Side-chain changes in a minibinder against a Sciscionella NUDIX domain-containing protein

The target was a NUDIX domain-containing protein from Sciscionella, possibly a single domain of it. Its site comprised a strand with backbone available for pairing, a neighbouring helical surface and the adjoining loops. All structures and binding outcomes described here were computed, not measured.

Target sequence: MDVLPFDYYVASLNRKRNSAAAVFYDADGRVLLVEPTHKPHLDLPGGAVEADEPPWQAVAREVYEELGLRRTFAAPVVIDYTPTNERLSEGFVWVFDGGSVTESQAKALELTDPEIGSVALHHLDEVTDRTKPDLVGRITVALEVVNTGGFALCGTIIRYVSRTGIRIPISSRRGDWCLPRGRPLRG

Starting 66-residue binder: GSKILRAFIKHYAEIKPLVDDFADNSPNGSSYEHVFKTPDYELTARLTRDENGDVVLDLHLKDLNQ

Co-folded model of the target and the binder:
């Protein structure tokens, strides 16, 4: 194989979308969720990674924009691959440990972003009807990893949901990884 | 629905080691099943590895109050 011209090589590289989010939690295992103004589902604080912006800077920017909190972020606790679907091309969701927040701290947040209607601490199992299944899976894994230390690599945890069933791809030749794999990581 | 998702959250810590063990040790074409029984429901966790080596977890909830 001859060496490809550099411009051709660069043009042939695949691109993937990235988003970054943070889990904030309290001593009772509740998670801080935002309610977007125009959407029916709760979400983690976060958003799309912008051009020339690493995910750990994107999560800090979004957390400040949405919650008014200034935080620095380091290693993620979850990196979740999301395959192409009818709405979006393939990508990664980076989930970072935002740390502990108390009820009083959550209530004191000043929401200046018009896209965010409210923020509150929730027990995840109490809001499953307001939270998309893939986010339920992502948060469940993230909260476990926060407790055990390390990080997890996932592929969209919950893809098909019916009233009585969930299918979770674990591994395939395409690399779908819905639950983290391997031995416990050191914290 | 939301009941299956609540069951997933509740049993995740017990499901994960079953998944890890099966994914690490199972031969192609094999399966494993475990049932979590509660007063209100039974949650069946079924793990399969097909002939290509692809591993899938299927969760099925049987509501005992119906």
């Amino acid at each position: 194989m001859d060496v490809l011209p550099f411009d051709y090589y660069v043009a042939s590289l695949n691109r993937k979308r990235n988003s970054a989010a943070a889990v904030f939690y309290d001593a009772d295992g509740r998670v801080l969720l935002v309610e977007p103004t125009h959407k029916p589902h709760l979400d983690l604080p976060g958003g799309a990674v912008e051009a020339d912006e690493p995910p750990w800077q994107a999560v800090a920017r979004e957390v400040y924009e949405e919650l008014g909190l200034r935080r620095t972020f380091a290693a993620p606790v979850v990196i979740d691959y999301t395959p192409t679907n009818e709405r979006l091309s393939e990508g990664f969701v980076w989930v970072f440990d935002g740390g502990s927040v108390t009820e009083s701290q959550a209530k004191a947040l000043e929401l200046t972003d018009p896209e965010i209607g409210s923020v509150a601490l929730h027990h995840l199992d109490e809001v499953t009807d307001r939270t998309k299944p893939d986010l339920v899976g992502r948060i469940t894994v993230a909260l476990e990893v926060v407790n055990t230390g390390g990080f997890a690599l996932c592929g969209t945890i919950i893809r098909y949901v019916s009233r009585t069933g969930i299918r979770i791809p674990i591994s395939s030749r395409r690399g779908d990884w819905c639950l983290p794999r391997g031995r416990p990581l050191r914290g | 629905g939301s009941k299956i998702l609540r069951a997933f959250i509740k049993h995740y810590a017990e499901i994960k080691p079953l998944v890890d063990d099966f994914a690490d040790n199972s031969p192609n074409g094999s399966s494993y099943e475990h049932v979590f029984k509660t007063p209100d429901y039974e949650l069946t966790a079924r793990l399969t590895r097909d002939e290509n080596g692809d591993v899938v977890l299927d969760l099925h909830l049987k509501d005992l109050n119906q």

In the starting model, the binder's third strand paired with the target backbone between Thr164 and Ser171, while its first helix lay against target residues including Asp125, Thr128, Thr140 and Ile170. All changes were made in the binder, and all residues numbered above 66 belong to the target.

Trial 1 applied Leu5Ile/Tyr12Met/Asn52Trp to the starting design. In the binder helix, Leu5 had touched target Thr128, Pro133 and Val136, and Tyr12 had covered Thr140, Val141, Glu144 and Leu179; loop residue Asn52 had grazed Arg173. The combination was judged a heavy loss for predicted binding. The variant could not be placed reliably on the target, possibly because two well-packed helix residues were reshaped at once.

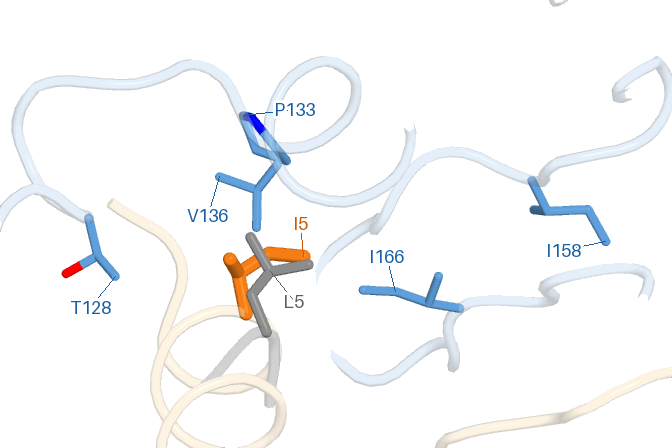
Leu5Ile near target Thr128, Pro133 and Val136, with the old side chain gray, the new one orange and target residues blue. In every panel, a dashed line is a polar contact in that particular model; the text follows the consensus of the predictions, so the two can differ.

Trial 2 tested Ile9Val/Lys16Pro/Val55Ile. Helix residues Ile9 and Lys16 had contacted target Leu124, Asp125 and Val136, and target Pro180, respectively, while strand residue Val55 had paired with Ile170 and Ser171. With these changes, the binder was predicted to rank above the starting design, and it became the best design so far. Val9 gave up Val136, Pro16 made no lasting contact, and Ile55 kept the pairing. Binder Lys10 gained a salt bridge to target Asp125, Leu5 exchanged Val136 for Ile158, and Arg6 left Thr128. Proline tends to bend helices and may have helped this one reseat, although no single change could be credited.

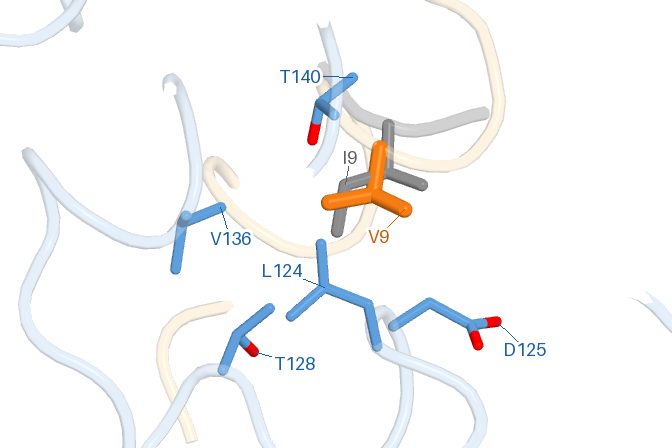
Ile9Val near target Leu124, Asp125 and Val136.

Trial 3 added Asn52Lys/Val56Thr to that design, in which Asn52 had rested against target Arg173 and strand residue Val56 against Arg167. Introducing the pair was predicted to lower binding, and it was not kept. Thr56 still touched Arg167 and binder Pro16 now met Pro180, but Lys52 had no stable partner. Its positive charge may have been unwelcome beside Arg173.

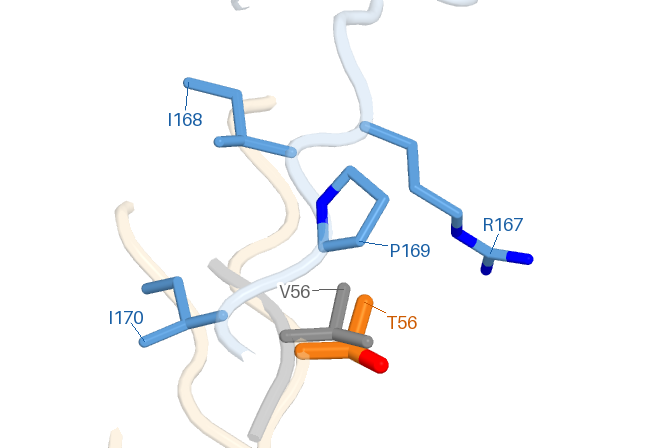
Val56Thr near target Arg167 and Pro169.

Trial 4 made Asp58Glu/Leu59Val in the pairing strand. Asp58 had formed a salt bridge with target Arg167, and Leu59 had engaged Ile166 through both backbone hydrogen bonding and packing. In silico, the pair sharply lowered the expected affinity and was discarded. No dependable complex emerged. Charge and hydrophobicity were both conserved, which suggested that side-chain length or shape mattered at one position or both.

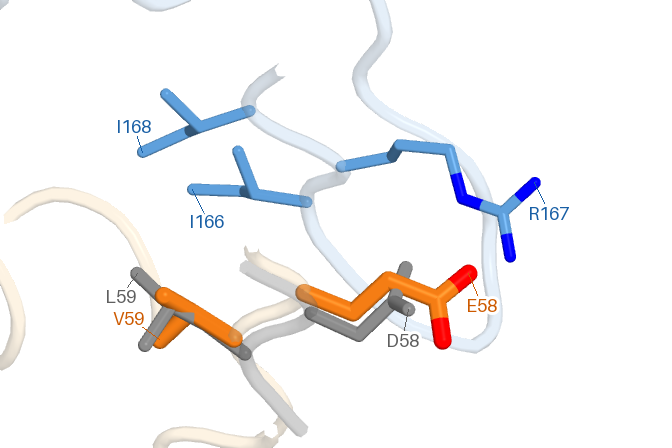
Asp58Glu/Leu59Val overlaid on the earlier design's pose, with target Ile166, Arg167 and Ile168.

Trial 5 examined Tyr12Lys/Asp24Asn/Asp58Ile. Tyr12 had lain across target Thr140, Val141 and Glu144, helix residue Asp24 had by now no regular contact, and Asp58 had bridged to Arg167. The set was rated a large predicted loss against the best design so far. Its binding mode was unresolved, but removal of the aromatic ring and of the acid facing Arg167 were both plausible causes.

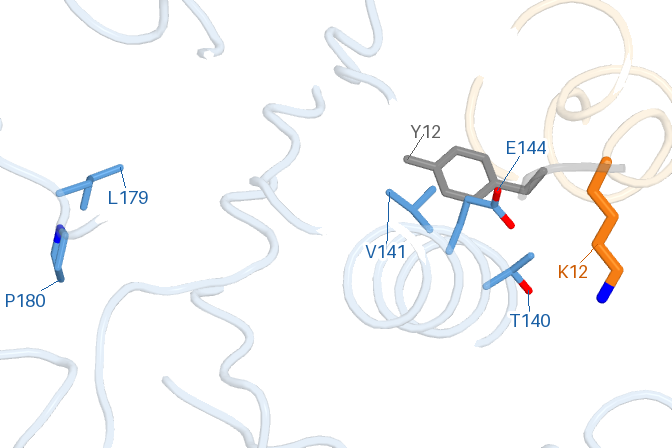
Tyr12Lys near target Thr140, Val141 and Glu144.

Trial 6 introduced Ser2Asp/Ile4Ala/Leu57Asn. At the start of the helix, Ser2 had brushed target Thr128, and Ile4 had touched Gly165 and Ile166. Strand residue Leu57 had paired with Ile168 and packed against Ile168 and Ile170. The variant was predicted to rank far below the best design so far. The model gave it no trustworthy position, perhaps because a small alanine and a polar asparagine left hydrophobic target surface uncovered.

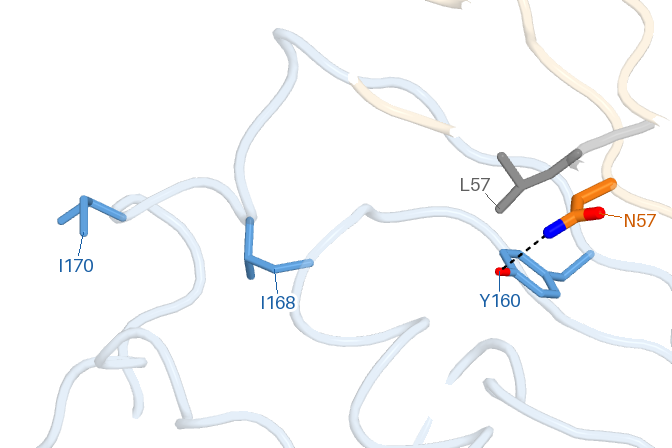
Leu57Asn near target Tyr160, Ile168 and Ile170.

Trial 7 combined Ala23Lys/Leu57Phe. Ala23, late in the helix, had lacked a consistent partner, whereas Leu57 had sat against target Ile168 and Ile170. Introducing the pair was predicted to weaken binding greatly, and it was dropped. The complex was too uncertain to interpret. The phenyl ring may have been too bulky for the leucine's space, although the new lysine could also have contributed.

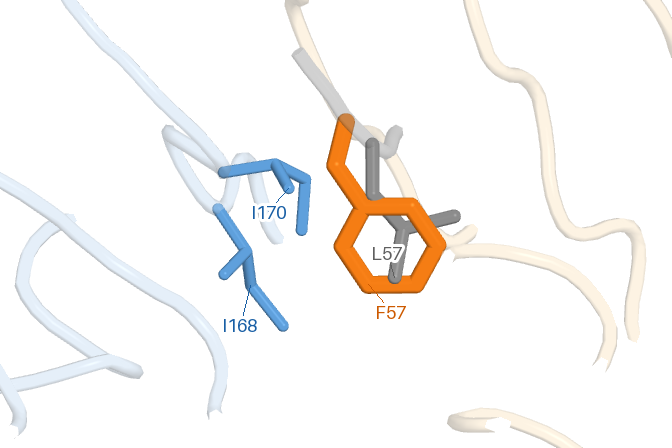
Leu57Phe overlaid on the earlier design's pose, with target Ile168 and Ile170.

Trial 8 tested Ala13Val/Leu57Tyr/Leu59Gln. Helix residue Ala13 had just reached target Glu144, while Leu57 and Leu59 had together covered Ile166, Ile168 and Ile170. Computed affinity fell steeply, leaving the best design so far unchanged. No reliable arrangement was found. Placing polar groups against this row of isoleucines was a likely liability.

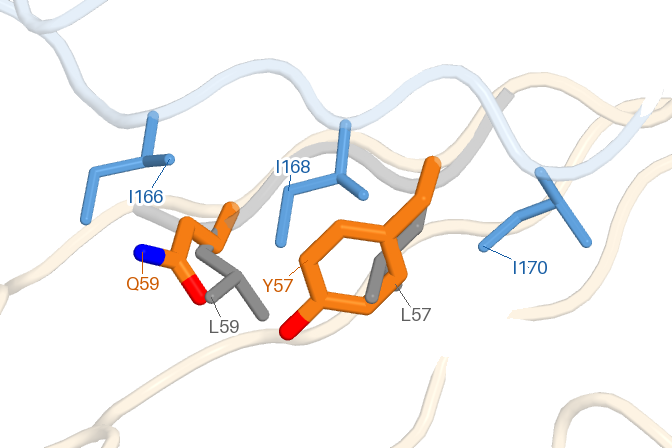
Leu57Tyr/Leu59Gln overlaid on the earlier design's pose, with target Ile166, Ile168 and Ile170.

Trial 9 applied Ser2Thr/Leu5Ile/Asp58Leu. Ser2 had lightly touched target Thr128, Leu5 had contacted Thr128, Pro133 and Ile158, and Asp58 had held Arg167. The set was judged a major loss for modelled binding and was rejected. New contacts could not be assigned. Leucine cannot form the salt bridge, and isoleucine, which branches close to the backbone, may have fitted position 5 poorly, as in trial 1.

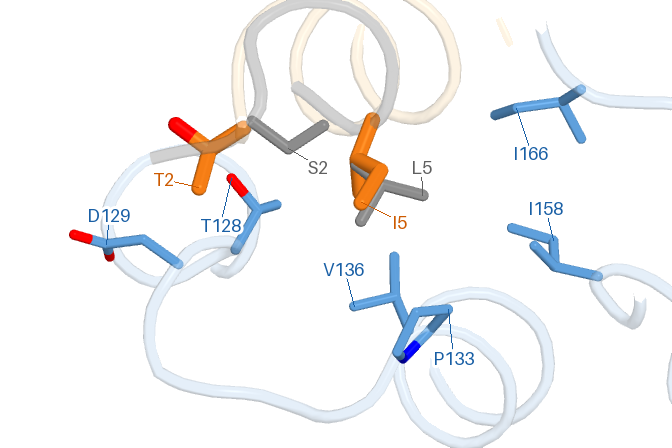
Ser2Thr/Leu5Ile overlaid on the earlier design's pose, with target Thr128, Asp129, Pro133 and Ile158.

Trial 10 made Ala23Phe/Leu47Val. Ala23 had made no persistent contact, and Leu47, in the second strand, had grazed target Ile170. The binder was predicted to rank far below the best design so far. Phe23 only skimmed Ser171, and Val47 lost touch with the target. Binder Ser2 gained Asp129 and Phe8 gained Gly137, while Leu5 lost Ile158. These modest shifts did not explain so large a decline.

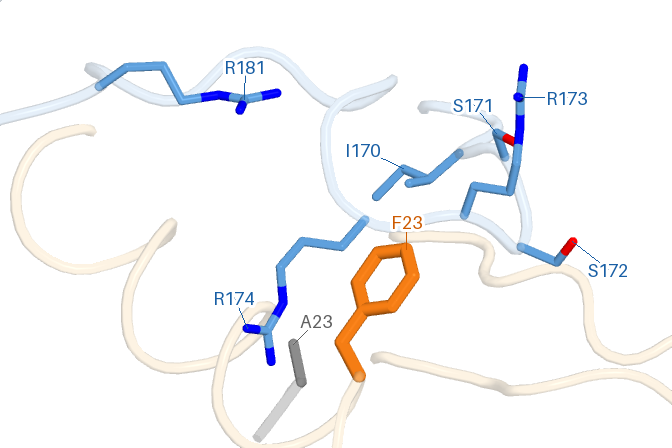
Ala23Phe near target Ile170, Ser171 and Arg181.

Trial 11 examined Ala13Leu/Leu59Phe. Ala13 had made marginal contact with target Glu144, and Leu59 had paired with and leaned on Ile166. Introducing the pair was expected to reduce binding severely, and neither change was retained. The variant had no well-defined placement. Both side chains had grown while staying hydrophobic, so crowding was a possible cause.

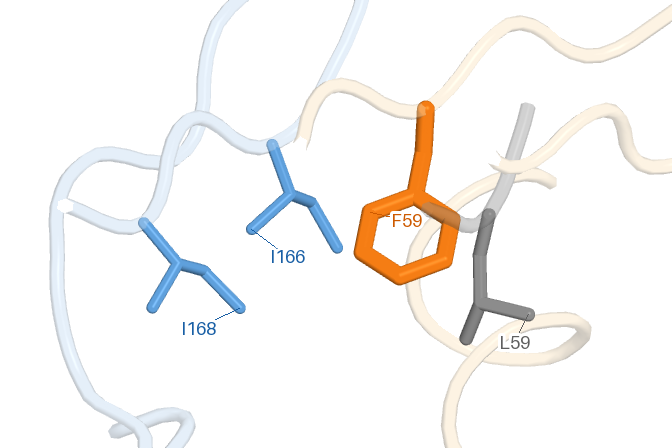
Leu59Phe near target Ile166 and Ile168.

Trial 12 introduced Asp20Glu/Asn52Lys/Val56Phe. Helix residue Asp20 had lacked a stable contact, Asn52 had touched target Arg173, and Val56 had touched Arg167. In silico, the set lowered the expected affinity and was not kept. Glu20 reached Leu179, Phe56 added Pro169, and binder Ser2 settled against Thr128 and Asp129. However, Lys52 lay close to the positive Arg173, and repulsion may have outweighed the added packing, consistent with trial 3.

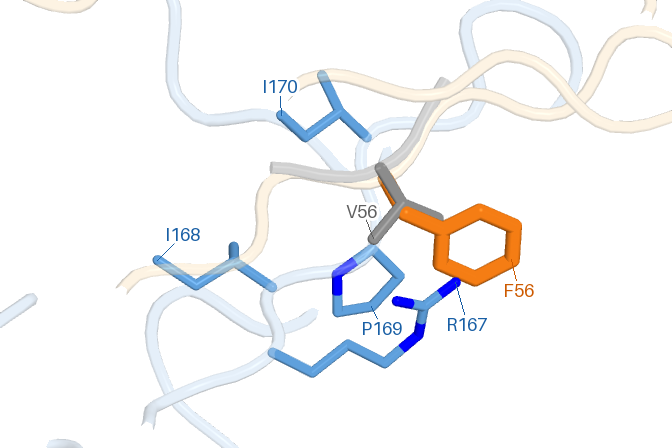
Val56Phe near target Arg167 and Pro169.

Trial 13 tested Val56Glu/Leu57Tyr, at strand neighbours that had contacted target Arg167 (Val56) and Ile168 and Ile170 (Leu57). The pair was rated a large loss for predicted binding and was set aside. No credible complex was obtained. Glutamate could in principle attract Arg167, but any such benefit may have been overwhelmed by a large, partly polar ring at position 57.

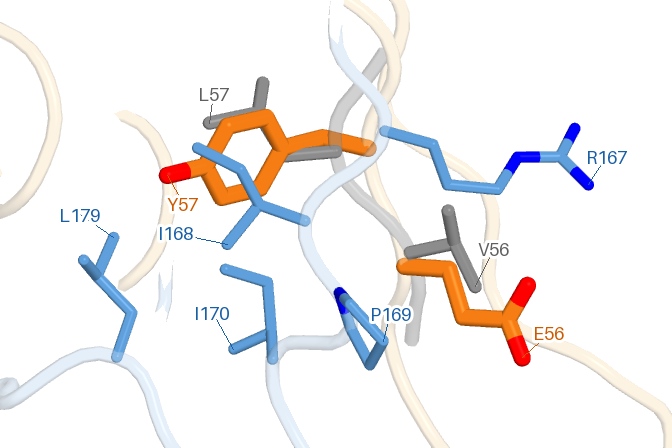
Val56Glu/Leu57Tyr overlaid on the earlier design's pose, with target Arg167, Ile168 and Ile170.

Trial 14 combined Ile4Val/Ala23Val, near opposite ends of the helix. Ile4 had rested on target Gly165 and Ile166, and Ala23 had no regular partner. The binder was predicted to rank above the best design so far and replaced it. Val4 kept those contacts and added Thr164, while Val23 just reached Ile170. Binder Ser2 gained Asp129, and Phe8 gained Ile166. The two small adjustments in size may have let the helix sit more closely, but their effects were not separated.

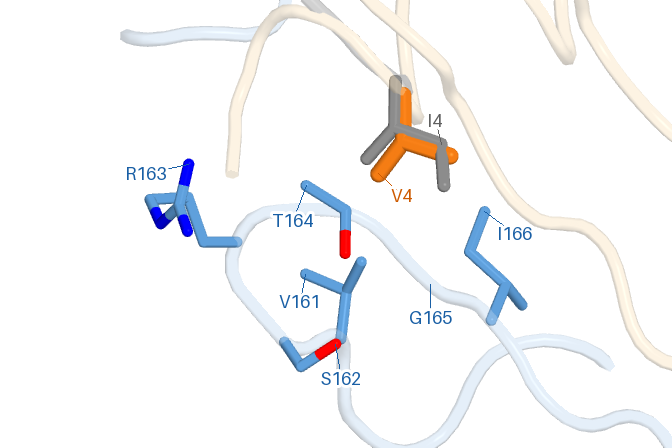
Ile4Val near target Thr164, Gly165 and Ile166.

Trial 15 applied Ser2Gln/Ala13Phe/Leu57Met to this new design. Ser2 had hydrogen-bonded through its backbone to target Thr128 and touched Asp129, Ala13 had brushed Glu144, and Leu57 had covered Ile168 and Ile170. Introducing the set was predicted to lower binding drastically, and it was discarded. The binder's position was uncertain. Flexible methionine may have been a poor substitute for leucine, or either enlarged helix residue may have interfered.

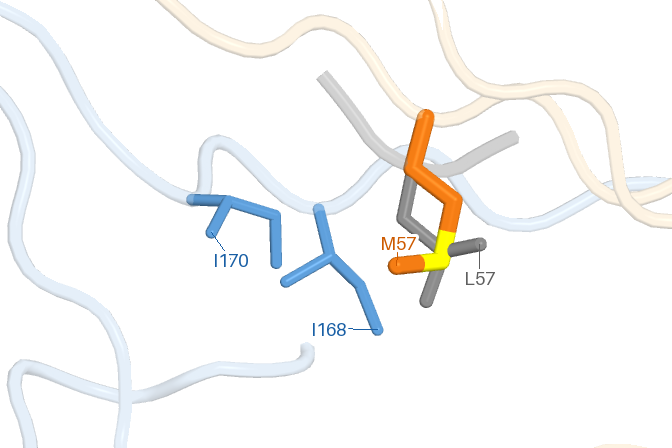
Leu57Met overlaid on the earlier design's pose, with target Ile168 and Ile170.

Trial 16 made Ser2Thr/Leu57Ile/Asp58Asn. Ser2 had engaged target Thr128 and Asp129, Leu57 had met Ile168 and Ile170, and Asp58 had bridged to Arg167. Computed affinity dropped far below that of the best design so far. The model offered no reliable contacts. Although each change was conservative, loss of the negative charge or altered branching at position 57 could have unsettled the strand pairing.

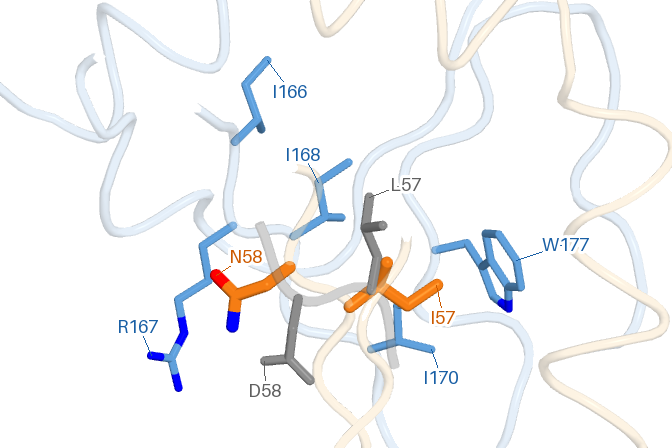
Leu57Ile/Asp58Asn near target Arg167, Ile168 and Ile170.

Trial 17 examined Arg6His/Val19Ile in the helix. Arg6 had lain against target Asp125 and hydrogen-bonded to its backbone, and Val19 had touched Ile170. The pair was judged a gain for predicted binding and was kept. His6 preserved both interactions with Asp125. Ile19 retained Ile170 and reached Trp177, which binder Tyr12 now also contacted. Packing around this tryptophan was a plausible source of the gain, though neither change was tested alone.

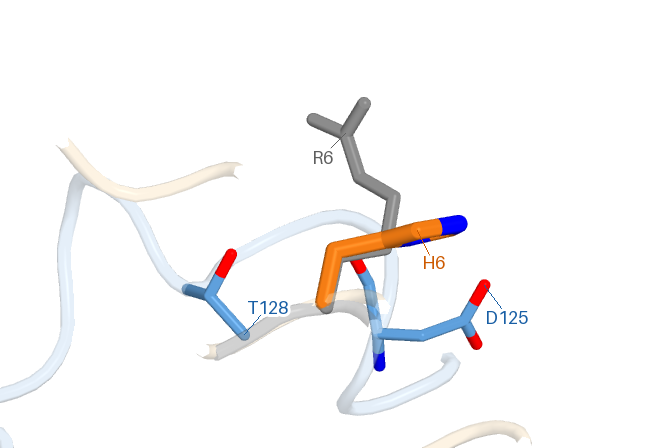
Arg6His near target Asp125 and Thr128.

The design from trial 17 was the best overall and was predicted to bind far better than the start. It carried Ile4Val/Arg6His/Ile9Val/Lys16Pro/Val19Ile/Ala23Val/Val55Ile, accumulated in trials 2, 14 and 17, and its interface was modelled with confidence.

Final binder: GSKVLHAFVKHYAEIPPLIDDFVDNSPNGSSYEHVFKTPDYELTARLTRDENGDIVLDLHLKDLNQ

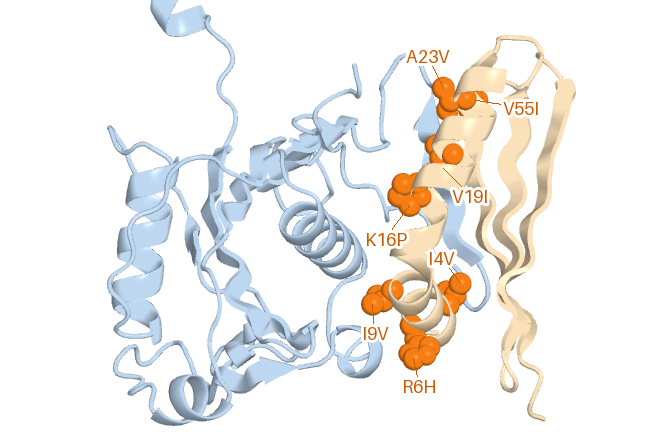
The final complex, with the target pale blue, the binder pale orange and side chains that differ from the start as orange spheres.

The predictions favored a binder that paired a strand with the target, with binder residues 55, 57, 59 and 61 hydrogen-bonded to the backbone between Thr164 and Ser171. The preferred side chains were leucines at 57 and 59 against target Ile166, Ile168 and Ile170, valine or isoleucine at 55, and aspartate at 58 opposite Arg167. Every variant altered at 57, 58 or 59 was predicted to bind far more weakly, although each carried other changes too.

On the helix, the models favored Leu5, Phe8 and Tyr12 as hydrophobic and aromatic anchors, His6 and Lys10 beside target Asp125, valines at 4, 9 and 23, and Ile19 against target Ile170 and Trp177. With the caution that no change was isolated, they argued against lysine at 52 near target Arg173, larger residues at 2 and 13, long or bulky ones at 23, and replacement of Leu5 or Tyr12. Above all, they favored leaving Leu57, Asp58 and Leu59 intact and making mostly small adjustments to the packing around them.